# Nanobody variants against a polyhydroxyalkanoic acid system protein

A tyrosine sits on a strand of the target, beside helices rich in leucine and methionine, and offers a binder both an aromatic ring and a hydrogen-bonding group. The target is a polyhydroxyalkanoic acid system family protein from Gammaproteobacteria, and the binder is a nanobody (VHH). All structures and binding outcomes here are computational estimates, and none has been measured.

Target sequence: MSRIYIQRDHDLDAKTLQQRAENLASQLRSEFGGDYRWEGNTVHYHYSGGIDARLTLQKDDILVDVKLGVLMLMAKKPLERKIHKYLDKHLA

Starting nanobody: QVQLVESGGGMVQPGGSLRLSCAASGFTFRKAGLSWVRRAPGKGPEWVSTILPFMGVTSYADSVKGRFTISRDNAKNTLYLQMNSLKPEDTALYYCTAISSIGGFPGHKRYSYWGQGTQVTVSS

Computed backbone of the complex, before any changes:
């Protein structure tokens, strides 16, 4: 199964980081559907068309782990670029 | 019953433009991966472009990058291909395709659908 792993450093305090992760997940749900939930310091986002993602907030970085379904593999490289752009927009 | 109906083909001079449309019904359009594929005379099928149902992601064959733009209108269940700066080499029968999947991951059933094609001819 194809996956995308991203690790990014940040300077944000925990409350700010949590709010920005919430904004990112909320925008994904609003624009593309799916659902998200918090489990501790991790946001789980699920899109039935082939995205199962975890965003883990840590003291000095974030970890992004995205499982990709078959439809997403049709354009995996452009999809990964788009994910980076969303992270830049919300968690810079 | 699934239907994909292409339209907008025709004859155009080199350098010209055409916009292809693909009207879809019978499946959940907004969740499908959508593509254009073309078949030139005497050649096998050639992938042209794909648009994912997520994050607005698009991808193009090198031969059409910068000249063609794929888009979708989920409210109208319609896929588009804007073709600019057309060349004789773009002459082909253009097909709309869709792939949908229950669940979206490996091990789930998926379905592939094709239209009948619309002819594009680029000639002086």
């Amino acid at each position: 199964m194809s996956r995308i792993y991203i690790q990014r450093d940040h300077d944000l305090d925990a409350k700010t980081l949590q709010q920005r992760a919430e904004n990112l997940a909320s925008q994904l749900r609003s624009e593309f559907g799916g659902d998200y939930r918090w489990e501790g310091n991790t946001v789980h986002y699920h899109y039935s068309g082939g995205i199962d993602a975890r965003l883990t907030l840590q003291k000095d970085d974030i970890l992004v782990d995205v499982k990709l379904g078959v439809l997403m593999l049709m354009a995996k490289k452009p999809l990964e670029r788009k994910i980076h752009k969303y992270l830049d927009k919300h968690l810079a | 019953q699934v239907q994909l109906v292409e339209s907008g083909g025709g004859m155009v001079q080199p350098g010209g433009s055409l916009r292809l449309s693909c009207a879809a019904s019978g499946f959940t359009f907004r969740k499908a991966g959508l593509s254009w594929v073309r078949r030139a005379p005497g050649k096998g099928p050639e992938w042209v472009s794909t648009i994912l149902p997520f994050m607005g992601v698009t991808s193009y064959a090198d031969s059409v990058k910068g000249r063609f733009t794929i888009s979708r209108d989920n409210a109208k269940n319609t896929l588009y291909l804007q073709m600019n700066s057309l060349k004789p080499e773009d002459t082909a029968l253009y097909y709309c395709t869709a792939i949908s999947s229950i669940g979206g991951f490996p091990g789930h059933k998926r379905y592939s659908y094709w239209g009948q094609g619309t002819q594009v001819t680029v000639s002086s």

Numbering is sequential along each chain and follows no antibody scheme. Residues belong to the nanobody unless marked as the target's.

In the starting model, CDR2 lies across the tyrosine, target Y47, and the neighbouring helices. CDR3 meets target V70, L71 and M74 and extends over the strands around target I51 and L68.

## Round 1

The first variant combines S100E, R110E and S112R in CDR3 and is predicted to bind better than the start, so it becomes the running best. E110 rests against target V70 as the arginine does, while positions 100 and 112 make no lasting target contact in either form. In CDR2, M55 gains a backbone hydrogen bond to target K82 and leaves target L28. The altered charges may matter, but the contacts do not clearly explain the gain.

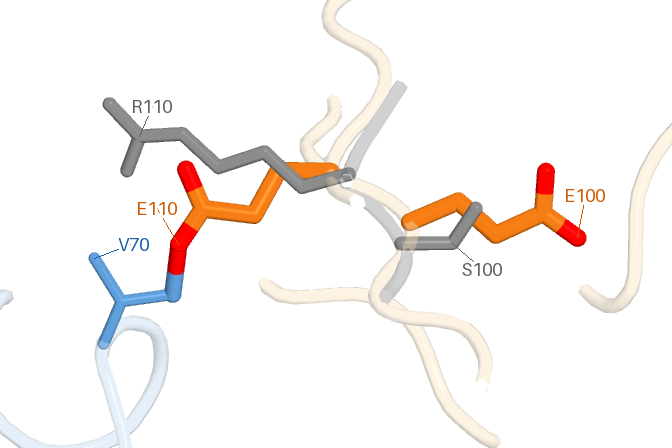
R110E and S100E near target V70, with old side chains gray, new ones orange and target residues blue. Dashes in these pictures mark polar contacts in a single prediction; the text follows the consensus of the predictions, so the two can differ.

## Round 2

K31R, V57P and I99L together are predicted to be strongly deleterious and are dropped. The variant cannot be placed reliably on the target. In the running best, K31 in CDR1 only grazes the surface, V57 in CDR2 meets target P78, L79 and K82, and I99 in CDR3 covers target L71 and M74. Proline removes a backbone NH and could distort CDR2, though its effect is not isolated.

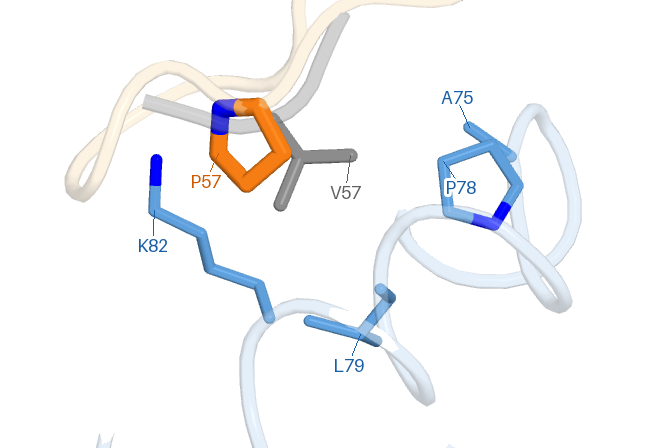
V57P laid onto the earlier pose, with target A75, P78, L79 and K82.

## Round 3

With M55F and I102V, the nanobody is a far poorer predicted binder, and the running best stands. No dependable complex emerges. Beforehand, M55 lies among target F32, K82, I83 and Y86, whereas I102 in CDR3 has no stable partner. That makes M55F the likelier cause: a rigid ring may fit poorly between helices that accommodate a flexible methionine.

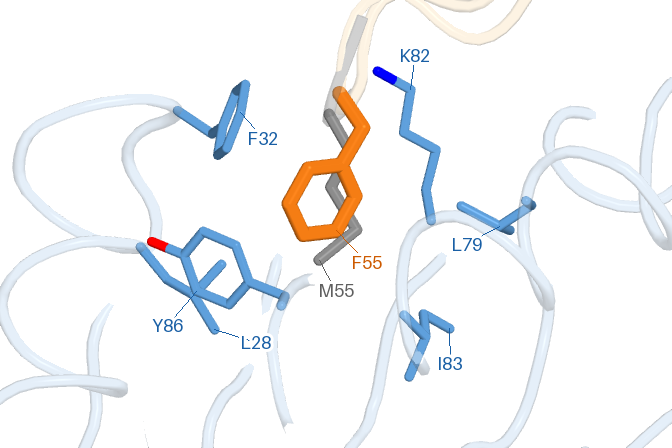
M55F among target L28, F32, L79, K82, I83 and Y86.

## Round 4

The set F54N, F105I and E110Y is predicted to be very harmful and is discarded. Its binding geometry is uncertain. In the running best, F54 in CDR2 occupies a hydrophobic pocket lined by target F32, Y45, Y47, I51, M72 and L79. F105 in CDR3 spreads over target H46, G50 to D52 and K67 to G69, and E110 touches target V70. A polar asparagine probably suits the pocket badly, and branched isoleucine may not reproduce a flat ring's fit over glycines.

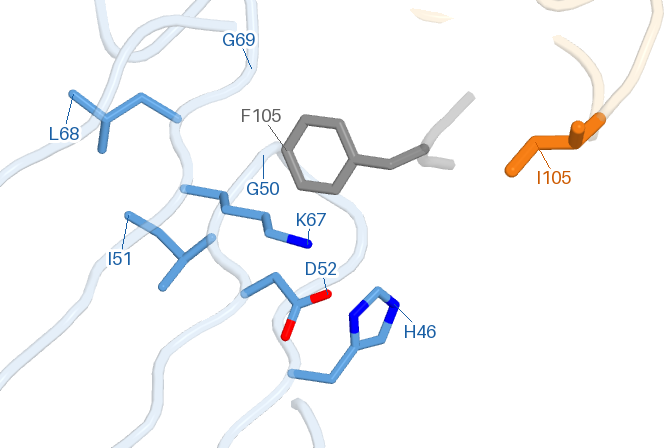
F105I overlaid on the earlier pose, with target H46, G50 to D52 and K67 to G69.

## Round 5

P53W, F54Y and S101L give a variant far inferior by the score, and none is kept. The model offers no trustworthy placement. The original P53 touches target M72 and hydrogen-bonds through its backbone to target Y47, while S101 lies against target L71. Tryptophan may disrupt the CDR2 turn, and tyrosine would bring a hydroxyl into the largely nonpolar pocket around F54.

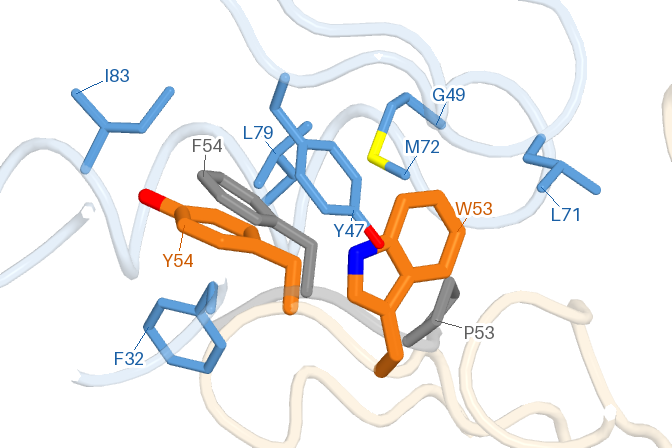
F54Y and P53W laid onto the earlier pose, near target F32, Y47, M72 and L79.

## Round 6

A variant carrying L52Y, V57W and F105Y is predicted to bind much worse, leaving the running best unchanged. Its position on the target is unresolved. Each mutation enlarges a side chain already in contact: L52 against target M72 and A75, V57 against the helix bearing target L79, and F105 against the strands. Crowding is plausible at any of these sites.

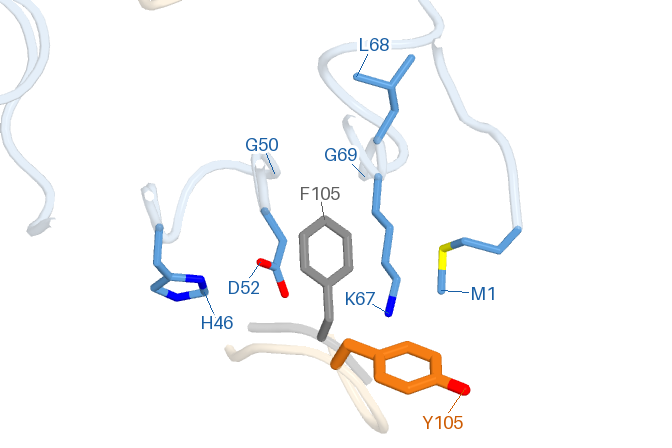
F105Y superposed on the earlier pose, beside target H46, G50, D52 and K67 to G69.

## Round 7

Pairing L52F with I99Y is predicted to be strongly deleterious, so neither goes forward. F52 retains target M72 and A75 and also reaches target L71 and M74. Y99 keeps target L71 but loses target M74, which T50 also leaves. V57 parts from target K82, and S101 from target L71. The larger side chains may be displacing their neighbours, so wider contact at one position need not improve the whole interface.

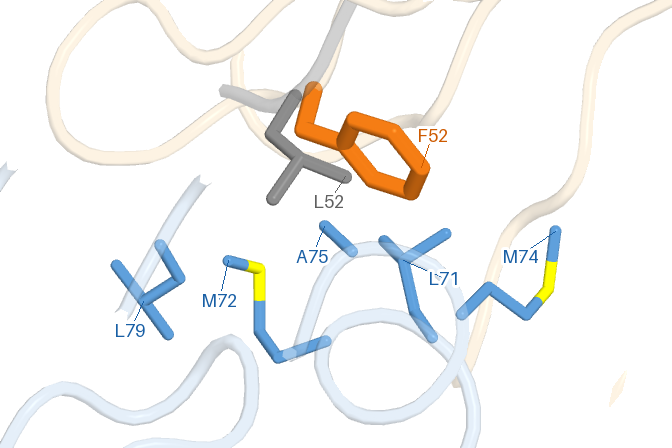
L52F with target L71, M72, M74, A75 and L79.

## Round 8

Taken together, S35Q, S59T and S101N are predicted to be about neutral, and the running best is retained. Q35 in CDR1 and T59 in CDR2 turn glancing approaches into contact with target M74 and A75, respectively. N101 loses the serine's contact with target L71. These small gains and losses may cancel, or each may matter little.

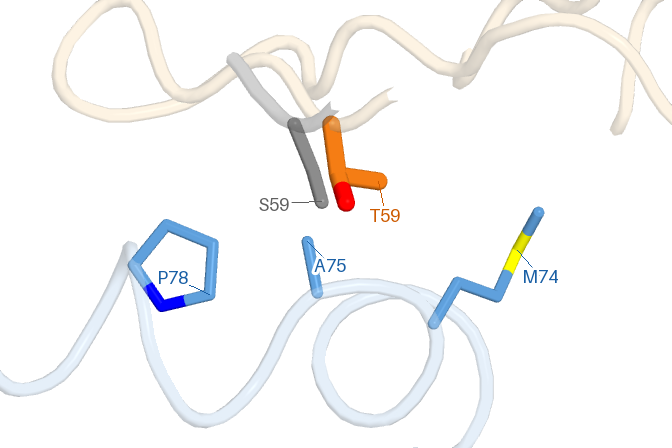
S59T beside target M74, A75 and P78.

## Round 9

K31M, G33V and E110F make a better predicted binder, and all are carried forward. Where K31 only skims target S48 and L71, M31 settles against target Y47. V33 supplies a side chain against target L71 and M74, which glycine scarcely reaches, and position 110 trades target V70 for target L71.

F105 gains a backbone-to-backbone hydrogen bond with target S48, although T50, F54 and S101 lose touch with target M74, M72 and L71, respectively. Better coverage of a greasy surface is a reasonable explanation, but no single mutation can take the credit.

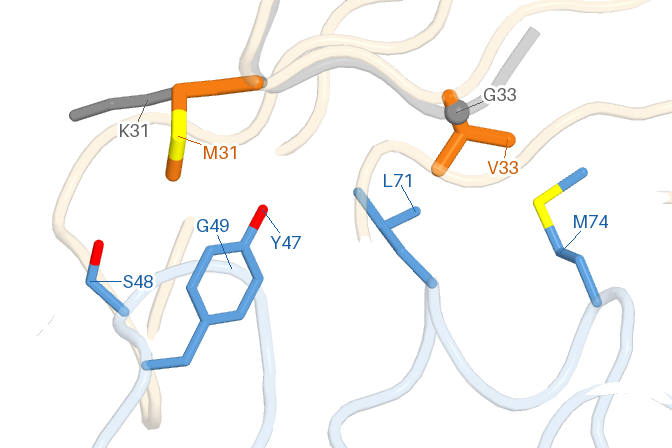
K31M and G33V with target Y47, S48, G49, L71 and M74.

## Round 10

The combination of M31R, M55F and I99L is predicted to bind far worse and is set aside. The nanobody shifts on the target. R31 now lies against target F32 and G33 and hydrogen-bonds to the backbone of target S30, and R30 bonds to the backbone of target E31. Meanwhile V33 leaves target L71 and M74, and L99 also loses target M74.

F55 picks up target L79 but gives up target L28, I83 and the backbone hydrogen bond to target K82. The new polar contacts apparently do not repay these losses. As in round 3, phenylalanine at 55 is suspect but is not tested alone.

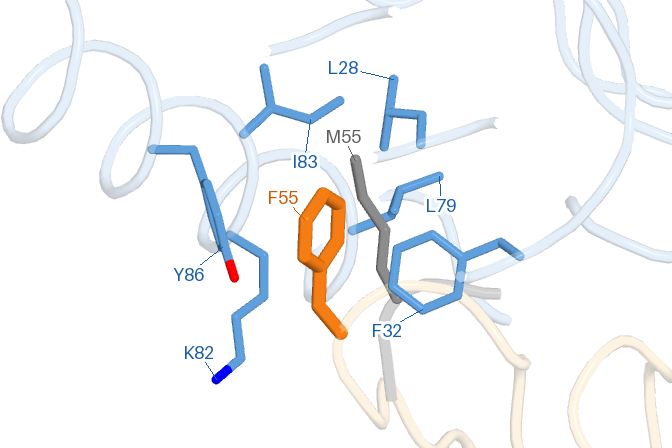
M55F surrounded by target L28, F32, L79, K82, I83 and Y86.

## Round 11

M55L with I99W is predicted to be beneficial, giving a new running best. L55 no longer reaches target L28 but preserves the contacts with target F32, K82, I83 and Y86, including the backbone hydrogen bond. W99 meets target L71 and M74, as isoleucine does, and L52 gains target L79.

The broad indole may cover its patch more fully. Aromatic character alone seems no guarantee, since Y99 loses target M74 in round 7, albeit among different neighbours.

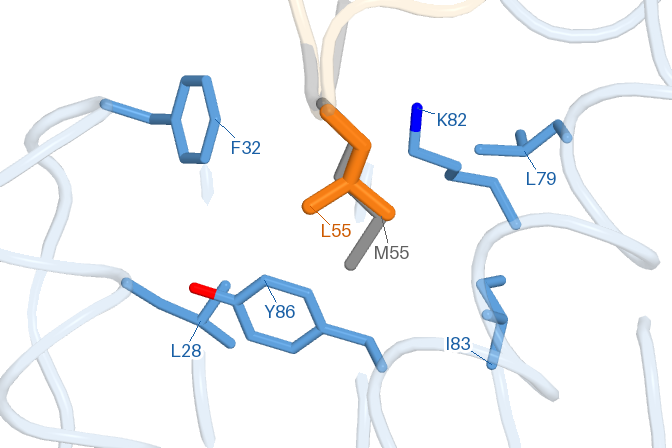
M55L with target L28, F32, L79, K82, I83 and Y86.

## Round 12

Introducing L52N, F54V and F105L is predicted to be severely harmful, and the running best holds. No convincing bound arrangement is found. Before mutation, L52 touches target A75 and L79, F54 sits among target F32, Y45, Y47 and I51, and F105 spans the strands with backbone hydrogen bonds to target H46 and S48. Losing both rings while making position 52 polar probably removes much of the hydrophobic fit.

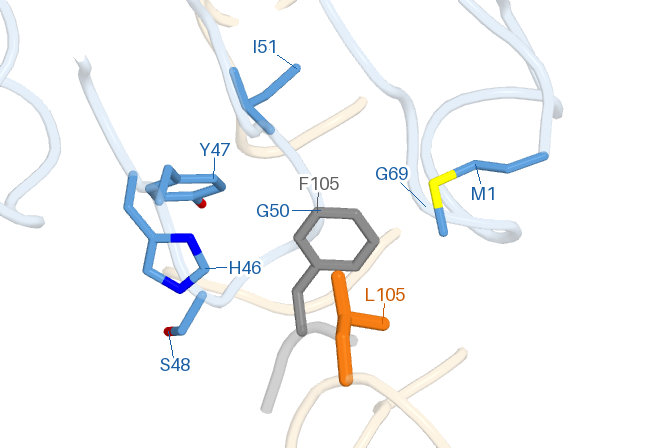
F105L laid onto the earlier pose, near target H46, Y47, S48, G50, I51 and G69.

## Round 13

L52I, F105Y and F110E yield a much poorer predicted binder and are not adopted. Y105 merely brushes target H46, S48 and G50, losing the phenylalanine's broad contact and backbone hydrogen bonds. I52 exchanges target L79 for target M72, and E110 keeps target L71 but not target V70. Both V33 and W99 lose target M74.

The change at 105 is the most striking. It suggests that this surface accommodates an added hydroxyl poorly, which would also fit round 6.

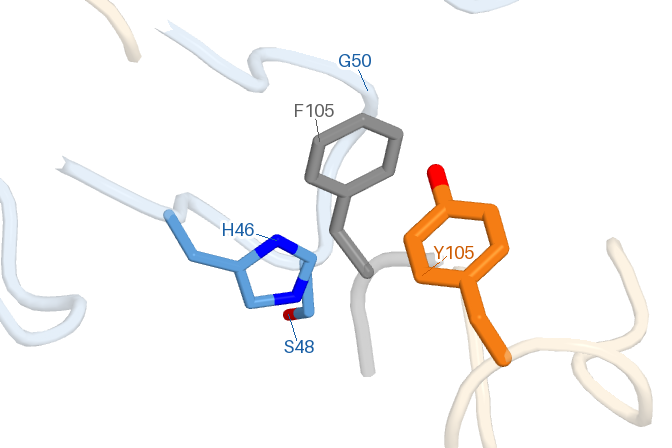
F105Y with target H46, S48 and G50, the old binder laid onto the new pose.

## Round 14

The variant with V33F, V57P and F110E is far inferior by the score and goes no further. Its pose is too uncertain to interpret. Phenylalanine may be too bulky where V33 meets target L71 and M74, and proline may again disturb CDR2 beside target P78, L79 and K82. Glutamate at 110 is a less likely cause, since an earlier running best carries it.

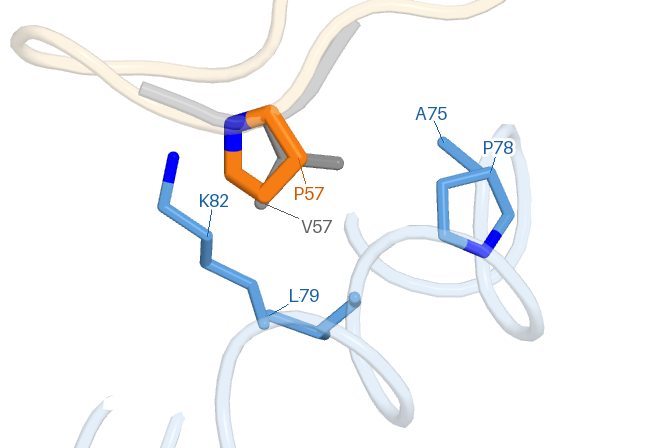
V57P overlaid on the earlier pose, beside target A75, P78, L79 and K82.

## Round 15

Combining L52Y, L55G and G107P is predicted to be highly deleterious, so the running best stays. The model does not settle on a reliable complex. Glycine removes the side chain lying among target F32, K82, I83 and Y86, and tyrosine may crowd target A75 and L79. G107 has no persistent target contact, but proline there could reshape the loop that presents F105.

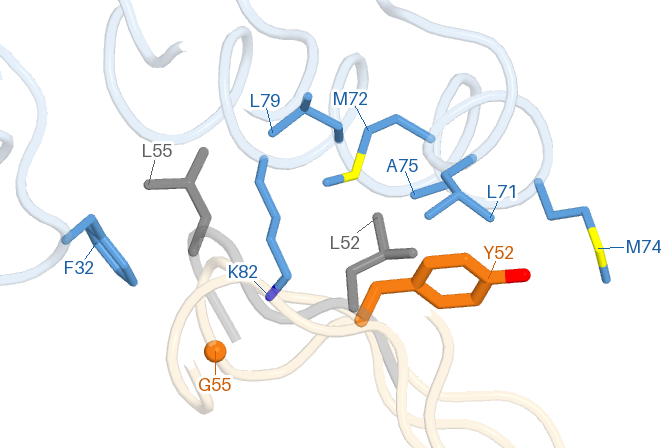
L52Y and L55G near target F32, M72, A75, L79 and K82.

## Round 16

L55M, H108G and F110E together are predicted to be helpful, and all are kept. M55 has the same partners as leucine, including the backbone hydrogen bond to target K82. Position 108 in CDR3 has no steady partner before or after. E110 retains target L71 without target V70, and F105 no longer rests against target H46.

These contacts do not explain the gain. Glycine might ease the CDR3 conformation, but that is conjecture.

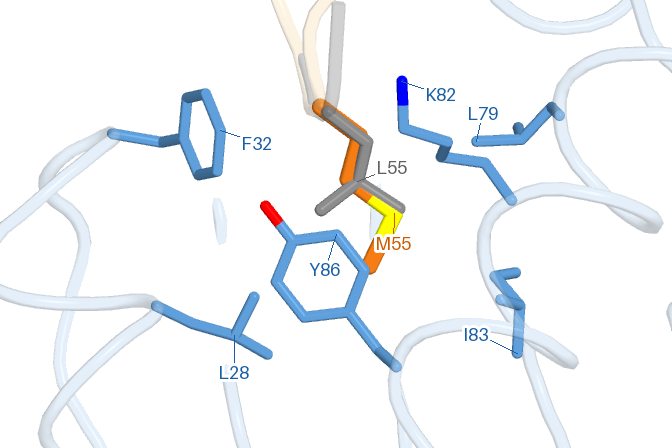
L55M among target L28, F32, L79, K82, I83 and Y86.

## The overall best

The round 16 design ranks highest and is predicted to bind far better than the start, with a confidently modelled interface. It differs from the start by K31M, G33V, I99W, S100E, H108G, R110E and S112R.

Final nanobody: QVQLVESGGGMVQPGGSLRLSCAASGFTFRMAVLSWVRRAPGKGPEWVSTILPFMGVTSYADSVKGRFTISRDNAKNTLYLQMNSLKPEDTALYYCTAWESIGGFPGGKEYRYWGQGTQVTVSS

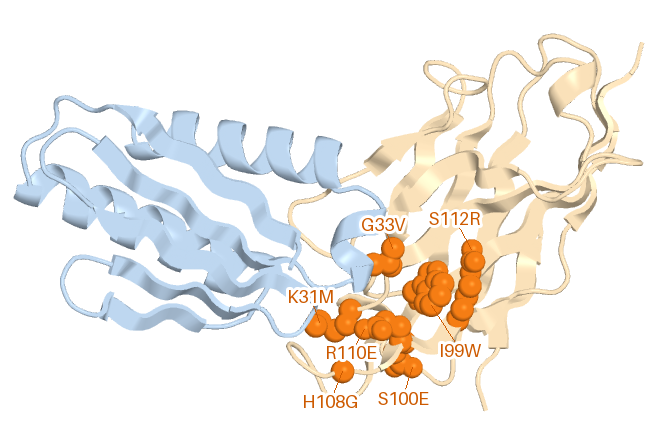
The whole final complex, with the target pale blue, the binder pale orange and side chains that differ from the start as orange spheres.

## What this target wants from a binder

The predictions favor a closely fitted hydrophobic interface supported by backbone hydrogen bonds. In CDR2, that means phenylalanine at 54 among target F32, Y45 and Y47, and methionine or leucine at 55 against target K82, I83 and Y86. L52 and V57 add modestly sized aliphatic side chains near target L79, while the backbone of P53 bonds to target Y47. In CDR3, the favored residue at 105 is phenylalanine, lying across the strands with its backbone bonded to target S48.

Around this core, the higher-ranked designs place M31 on target Y47 and cover target L71 and M74 with V33 and W99. Position 110 is more permissive, with glutamate and phenylalanine each appearing in improved variants.

The predictions disfavor variants that replace either phenylalanine, even with tyrosine, or that put an aromatic ring at 52, phenylalanine or glycine at 55, or proline at 57. Every mutation is tested alongside others, so these preferences are inferences from combinations. Overall, they favor preserving the shape of the core and adding hydrophobic contact at its edges where there is room.